# A helical minibinder against the small subunit of exodeoxyribonuclease 7

The surface covered on the small subunit of exodeoxyribonuclease 7 was a long, mostly helical strip, rich in leucine, valine and phenylalanine and interspersed with charged side chains. A 79-residue minibinder lay along it, with the first of its two helices initially making most of the contacts. All structures and outcomes described here came from computational prediction, and none from experiment.

Target sequence: MTFEEKLTKLSQIVEKLEEGSDLPLESSLKLFEEGIGLVVSCREMLETAEQRVTNLLETDEPQTANRK

Starting binder sequence: SPESEEERVRELRERIIEAKEQLIKAHYKLLDRAMDYVDRKLEAGDDDEERYEELSEEIREKYKELEEAKEELEELKKQ

Predicted structure:
């Protein structure tokens, strides 16, 4: 599942919680847990992407050594 | 070319910042809905008050984590 697909699903969960004011407790807890799971997964994807960018910025100097 | 690669890295960084902003906003909305639900249950005086109080503390802890992430993102945007 892509990051954008996870964000879309998270938005759908929020919408269900907004519209379903009479949801049973267990249904609300399952939606909340599912939403938190998506947040954690999205956060992990962003942390991985951020590390890749950081690595590229820290290692790009070897190529500049060829640019004299 | 090194210049084209530097622009690509800069674009990737900007996309990551935007994605972090989107995630933070969605996460706040989720916590807002969960807290509204818990607050209503506590005000109604349901028998399971201790469980709702524990959930409320967990949600408040998540808010603190989210505020820290937001501050970190704002610092990142200044670089």
């Amino acid at each position: 599942m892509t990051f954008e697909e996870k964000l879309t699903k998270l938005s759908q969960i929020v919408e269900k919680l907004e519209e379903g004011s009479d949801l049973p407790l267990e249904s609300s807890l399952k939606l909340f847990e599912e939403g938190i799971g998506l947040v954690v997964s999205c956060r992990e994807m962003l942390e991985t992407a951020e590390q890749r960018v950081t690595n590229l910025l820290e290692t790009d100097e070897p190529q500049t050594a060829n640019r004299k | 070319s090194p210049e084209s690669e530097e622009e690509r890295v800069r674009e990737l960084r900007e996309r990551i910042i935007e994605a972090k902003e989107q995630l933070i906003k969605a996460h706040y909305k989720l916590l807002d809905r969960a807290m509204d639900y818990v607050d209503r249950k506590l005000e109604a005086g349901d028998d399971d008050e201790e469980r709702y109080e524990e959930l409320s503390e967990e949600i408040r802890e998540k808010y603190k984590e989210l505020e820290e992430a937001k501050e970190e993102l704002e610092e990142l945007k200044k670089q």

Each mutant was built on the best binder so far, called the template, and compared with it. Substitutions were always in the binder.

## The central helix and its flanking salt bridges

With leucine in place of Lys29 and methionine in place of Arg51, predicted binding was on par with the template's. Leucine rested on the target's Val14, as lysine had. Methionine gave up arginine's salt bridge to the target's Glu26 and most of its contact with neighbouring Leu25, suggesting that these interactions were dispensable here. Neither substitution was kept.

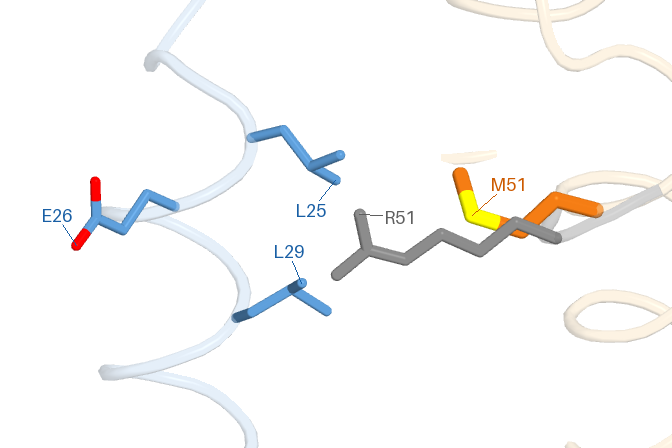
Methionine (new, orange) in place of Arg51 (old, gray), with the target's Leu25, Glu26 and Leu29 (blue). Here and below, any dashes link polar atoms that lie close in one sampled model; the discussion ignores those that don't recur across predictions.

Set against the template, the mutant with valine in place of Leu23 and histidine in place of Arg33 was computed to bind less well. Valine still met the target's Val39, Cys42 and Arg43, though it probably filled the space less fully. Histidine stayed against the target's Leu17 and Glu18 but lost the salt bridge to the latter.

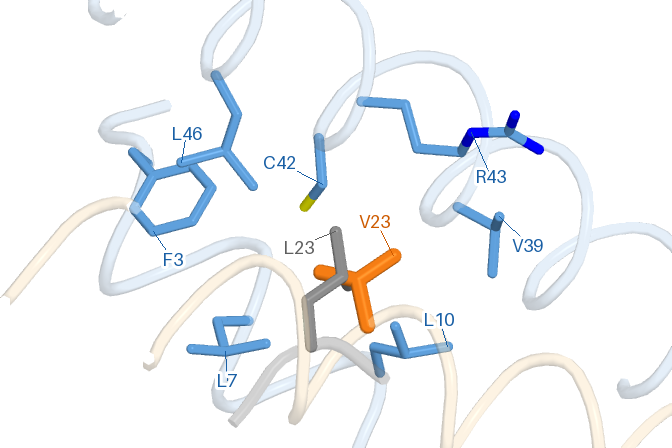
Valine in place of Leu23, among the target's Val39, Cys42, Arg43 and Leu46.

When arginine stood in place of Lys20 and phenylalanine in place of Leu23, binding was expected to be poorer. Arginine preserved the salt bridge to the target's Glu50. Phenylalanine reached the target's Leu46 while the binder's Ala19 lost touch with it, so the ring may have crowded the middle of the interface.

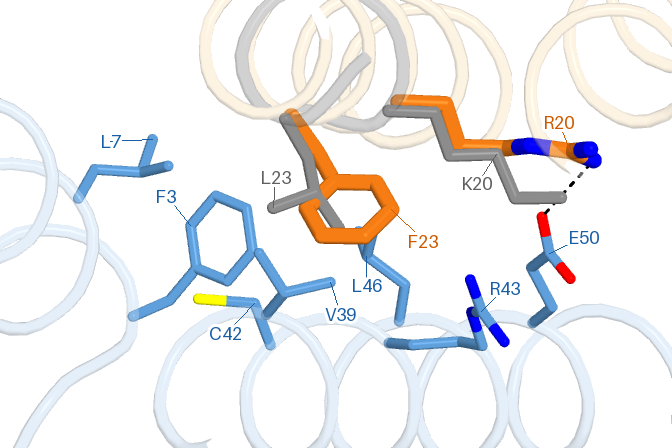
Phenylalanine in place of Leu23 and arginine in place of Lys20, with the target's Val39, Leu46 and Glu50.

Asparagine in place of Glu6, phenylalanine in place of Ile16, leucine in place of Arg33 and serine in place of Ala34 made for a far worse predicted binder. Asparagine removed a negative charge near the target's Asp60, but phenylalanine traded the target's Val53 for Leu46, and leucine could not form a salt bridge with its Glu18. Serine set a hydroxyl beside the target's nonpolar Phe32. The blame could not be apportioned.

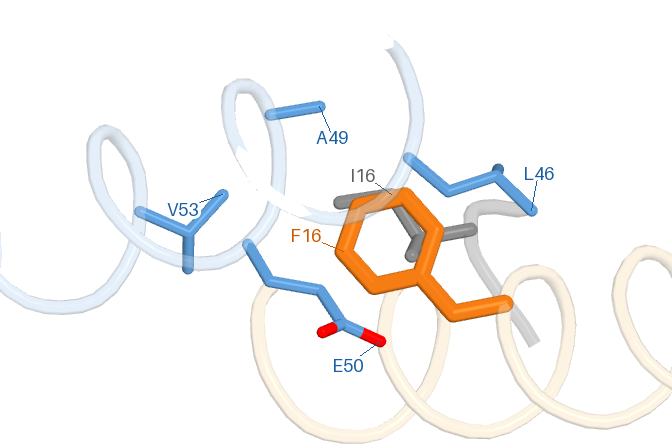
Phenylalanine in place of Ile16, with the target's Leu46, Ala49, Glu50 and Val53.

## From the target's Val53 to its Leu25

Methionine in place of Arg13, together with glutamine in place of Ala69, was predicted to benefit binding. Arginine had only grazed the target's Val53, whereas the flexible, nonpolar methionine settled against it. Glutamine reached from the second helix to hydrogen-bond with the target's Arg43, where alanine had made no lasting contact. This mutant became the template.

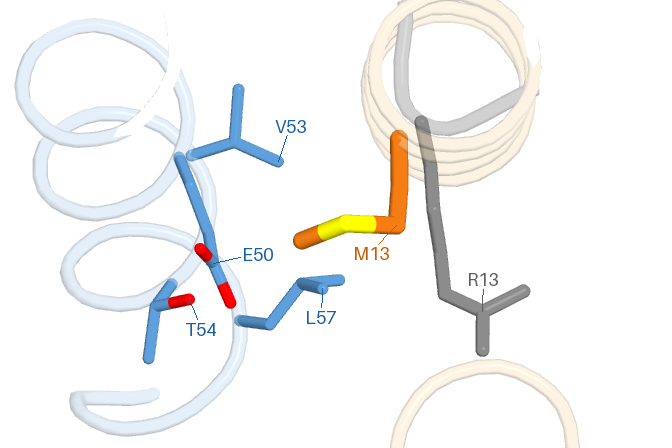
Methionine in place of Arg13, with the target's Val53, Thr54 and Leu57.

With threonine in place of Val9, tyrosine in place of Ala19 and valine in place of both Asp48 and Lys62, modelled binding was worse than the template's. Threonine and tyrosine added contacts with the target's Val53 and Leu7, respectively. However, position 48 let go of the target's Leu25, and position 62 of its Phe32 and Ile36, losses that may have outweighed the gains.

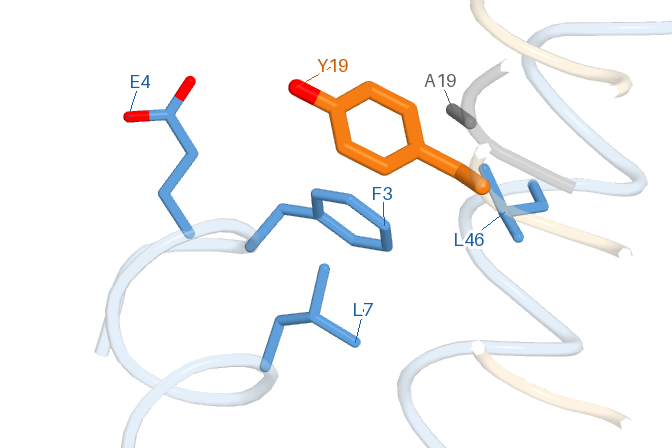
Tyrosine in place of Ala19, with the target's Phe3, Leu7 and Leu46.

The mutant with valine in place of Lys29 and tyrosine in place of Arg51 was far inferior to the template in computed binding. Valine retained the target's Val14, but tyrosine held neither its Leu25 nor its Glu26. Since losing that salt bridge had been tolerated earlier, valine's poor fit to helical geometry may have mattered; the adjacent binder residue Leu30 also slipped off the target's Val14.

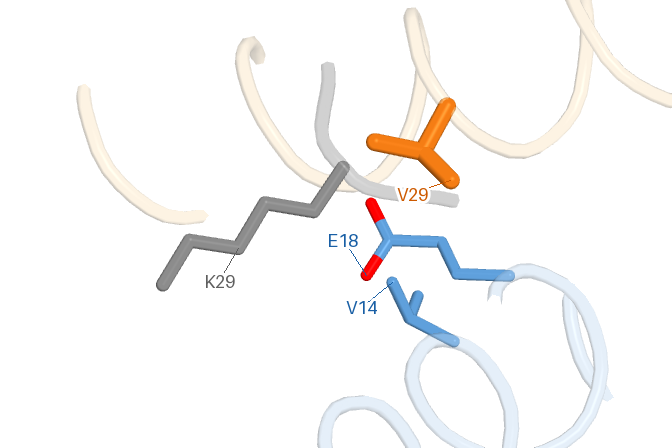
Valine in place of Lys29, with the target's Val14 and Glu18.

With glutamate in place of Gln22 and serine in place of Tyr52, poorer binding was expected. Glutamate scarcely reached the target's Leu7, on which glutamine had rested, and serine lost tyrosine's contact with the target's Leu25. A charged side chain and a short polar one were probably poor cover for these leucines.

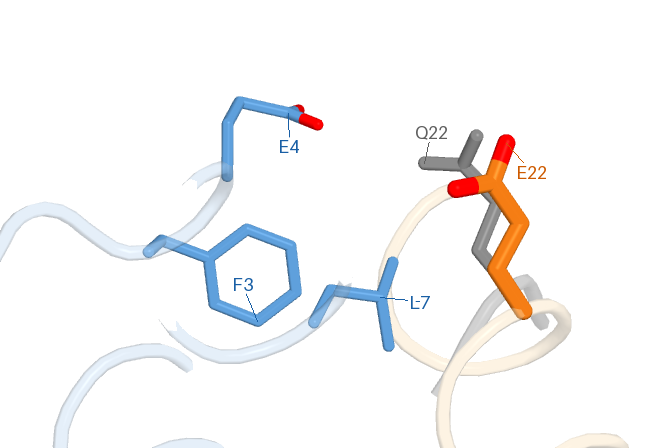
Glutamate in place of Gln22, with the target's Phe3, Glu4 and Leu7.

## The hydrophobic seam and the target's loop

Alanine in place of Val9 and valine in place of Leu30 made for a worse binder in the prediction. Alanine kept the target's Leu57 but lost its Leu56. The binder's Leu30 had nestled among the target's Val14, Phe32, Gly35 and Ile36, and valine appeared too short to fill the space left by that glycine.

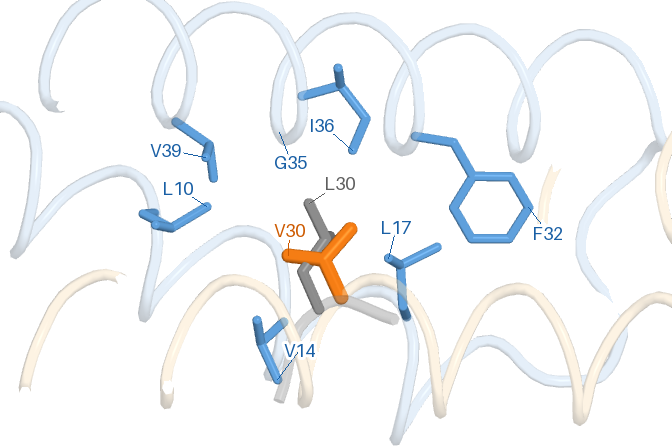
Valine in place of Leu30, with the target's Val14, Phe32, Gly35 and Ile36.

Serine in place of Ile16, with alanine in place of Tyr37, was predicted to be highly detrimental. Serine hydrogen-bonded to the target's Glu50 but surrendered the packing on its Ala49 and Val53. Alanine abolished tyrosine's hydrogen bonds to the target's Ser28 and to the loop backbone at the target's Leu23. Two distant footholds thus seemed to weaken together.

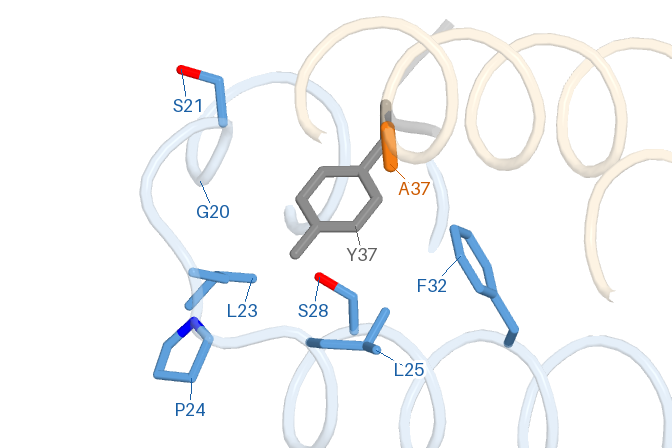
Alanine in place of Tyr37, with the target's Leu23, Pro24, Leu25 and Ser28.

With isoleucine in place of Met13 and methionine in place of Leu30, predicted binding was far worse than the template's. Isoleucine still touched the target's Val53, although the binder's Ile16 no longer did. Both position 30 and the binder's Lys62 lost the target's Phe32, suggesting that shape mattered as well as hydrophobicity.

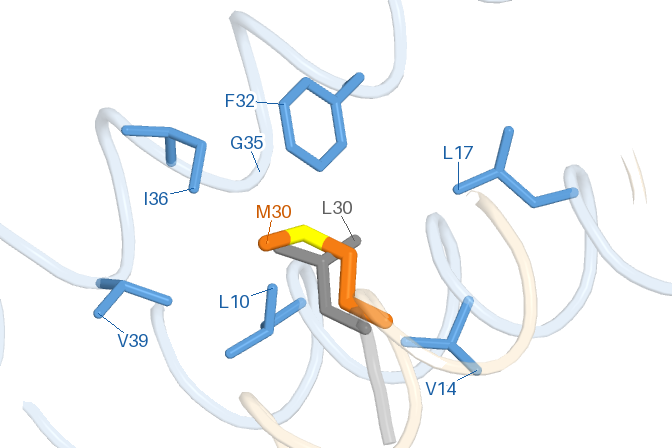
Methionine in place of Leu30, with the target's Val14, Phe32, Gly35 and Ile36.

The mutant with isoleucine in place of Ala26 and glutamine in place of Arg33 was practically indistinguishable from the template in computed binding. Isoleucine kept the target's Leu10 and added its Val14. Glutamine stayed against the target's Glu18, with which arginine had no salt bridge in this template, so there was perhaps little to lose. The template was retained.

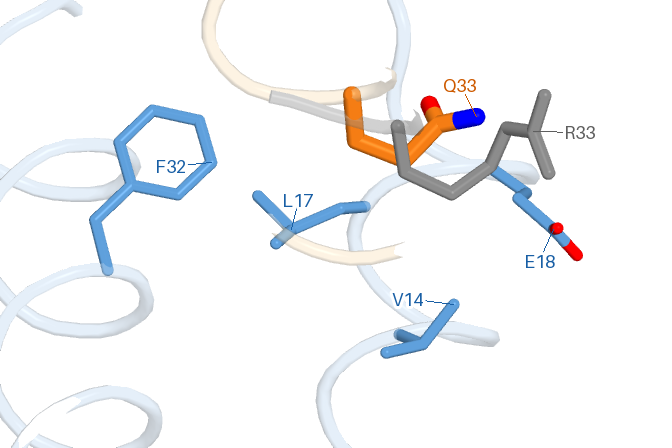
Glutamine in place of Arg33, with the target's Val14, Leu17 and Glu18.

When phenylalanine stood in place of Leu23 and glutamine in place of Glu72, much poorer binding was expected. Position 72 had no lasting target contact in either form. Phenylalanine kept leucine's partners, but the binder's Ala19 again lost the target's Leu46, and the binder's Leu30 and Leu31 left the target's Phe32. The ring plausibly wedged the surfaces apart.

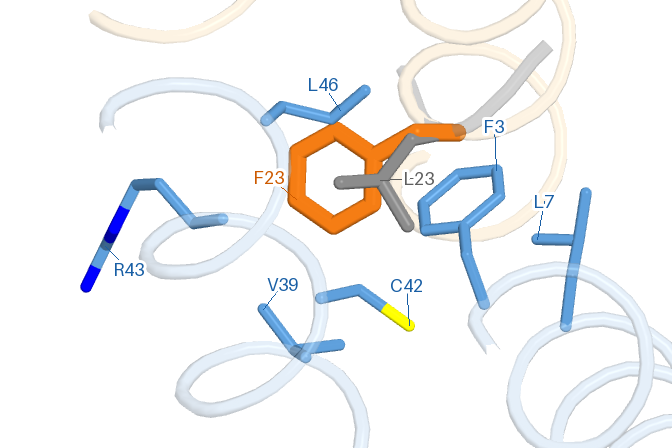
Phenylalanine in place of Leu23, with the target's Val39, Cys42, Arg43 and Leu46.

Asparagine in place of Leu23 and valine in place of Tyr37 made for a worse modelled binder. Asparagine exchanged leucine's broad packing for a hydrogen bond to the backbone of the target's Val39, probably poor compensation for burying an amide. Valine lacked tyrosine's hydrogen bonds and only brushed the target's Leu25 and Ser28.

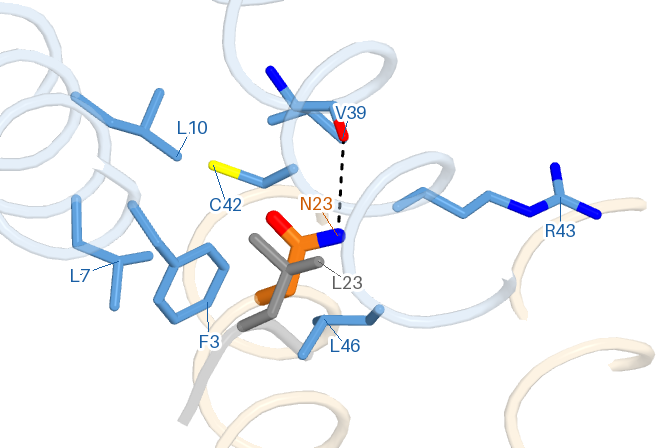
Asparagine in place of Leu23, with the target's Val39, Cys42, Arg43 and Leu46.

## The faces around the target's Phe32 and Val53

Glycine in place of Glu5, with arginine in place of Met13, was predicted to be detrimental. Restoring arginine removed the contact with the target's Val53, consistent with a preference for methionine there. Position 5 had no lasting target contact before or after, but glycine could also have loosened the helix.

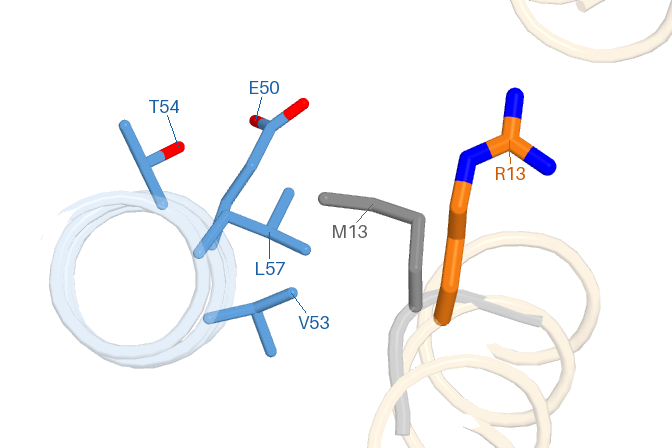
Arginine in place of Met13, with the target's Val53, Thr54 and Leu57.

With tyrosine in place of His27 and histidine in place of Lys41, predicted binding was better than the template's. The larger tyrosine ring covered the target's Ile36 as well as its Val39, while histidine preserved lysine's hydrogen bond to the backbone of the target's Ser21. Wider nonpolar coverage was a plausible explanation, though neither substitution was tested alone. Both entered the template.

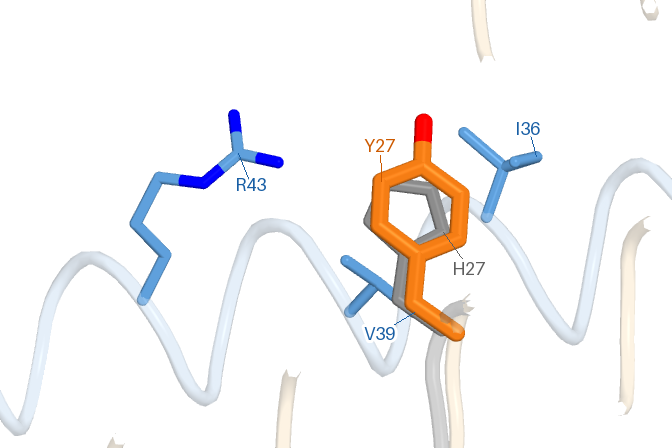
Tyrosine in place of His27, with the target's Ile36, Val39 and Arg43.

The mutant with valine in place of Ile16, tyrosine in place of Leu55, glutamate in place of Lys64 and alanine in place of Leu66 was superior to the template in computed binding. Tyrosine kept leucine's contacts with the target's Leu29 and Phe32, extended to its Leu25, and hydrogen-bonded to the side chain and backbone of its Ser28. A ring tipped with a hydroxyl seemed to suit this mixed surface. Valine held the target's Ala49 and Glu50 but not its Val53, and positions 64 and 66 stayed out of the interface. The substitutions shared the credit and were all carried forward.

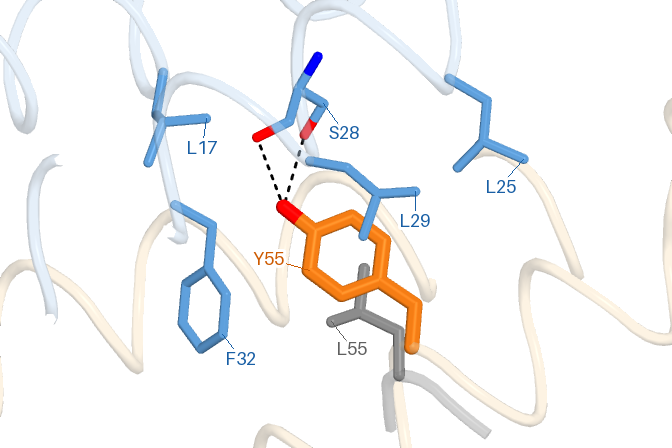
Tyrosine in place of Leu55, with the target's Leu25, Ser28, Leu29 and Phe32.

Alanine in place of both Val16 and Ile59 made for a worse predicted binder. Position 16 lost the target's Ala49 and Glu50, and position 59 nearly lost its Phe32. A methyl group apparently could not span the gaps that the branched side chains had filled.

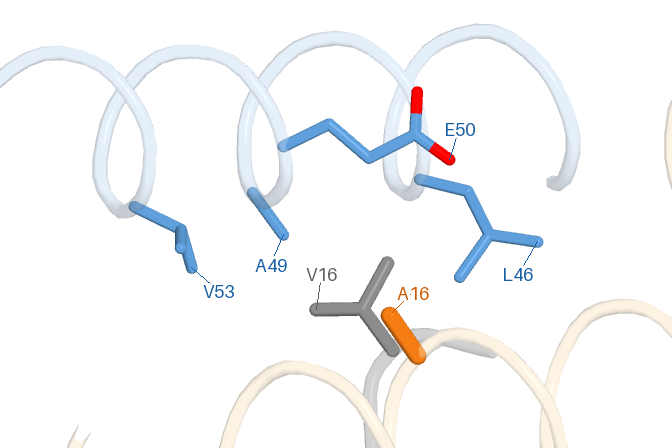
Alanine in place of Val16, with the target's Ala49, Glu50 and Val53.

Phenylalanine in place of Val9, with methionine in place of Ala19, was predicted to be neutral for binding. Phenylalanine kept the target's Leu56 and Leu57 and added its Asp60, while methionine met the target's Phe3 and Leu46 just as alanine had. The extra bulk found no new hydrophobic partner, and the template stood.

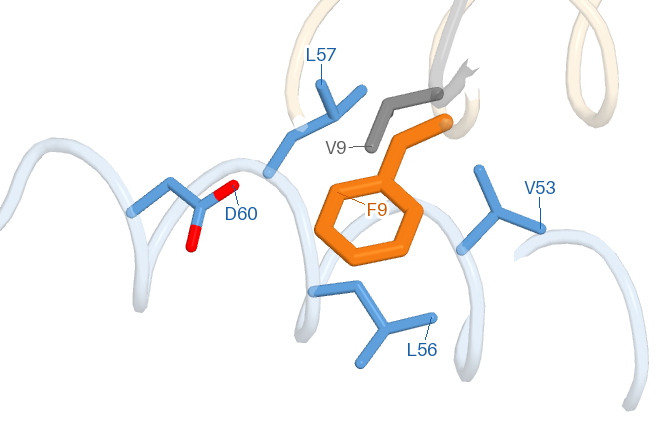
Phenylalanine in place of Val9, with the target's Leu56, Leu57 and Asp60.

## The interface as a whole

The best design carried Met13, Val16, Tyr27, His41, Tyr55, Glu64, Ala66 and Gln69. It was predicted to bind far better than the starting binder, and its interface was modelled with confidence.

Final binder sequence: SPESEEERVRELMERVIEAKEQLIKAYYKLLDRAMDYVDRHLEAGDDDEERYEEYSEEIREKYEEAEEQKEELEELKKQ

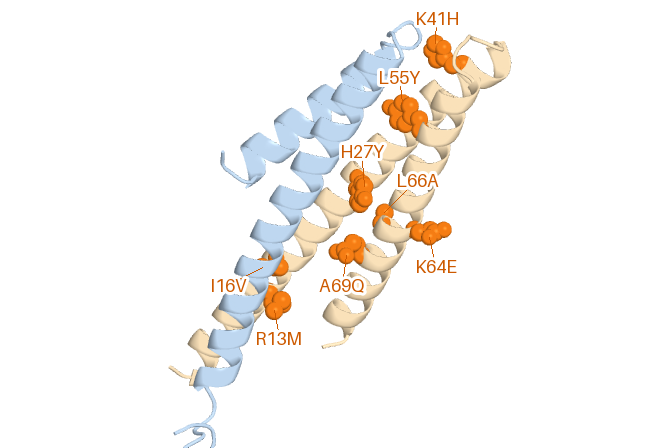
The final complex, with the target pale blue, the binder pale orange and the side chains that differed from the start as orange spheres.

Because substitutions always came in groups, preferences at single positions remained inferences. The predictions favored a closely fitted nonpolar ridge on the binder's first helix: methionine at 13 against the target's Val53, valine or isoleucine at 16, and leucine at both 23 and 30. They favored tyrosine at 27 over the target's Ile36 and Val39, and at 37 and 55, where ring and hydroxyl could engage the target's loop and Ser28. On the second helix, they favored Tyr52, Ile59, Lys62 and Gln69, all long enough to reach the target.

Binder positions 9, 19, 26, 29, 33 and 51 accepted some replacements without predicted gain. The predictions weighed against shrinking the nonpolar anchors too far or making them polar, placing phenylalanine at 16 or 23 or methionine at 30, and giving up Tyr37.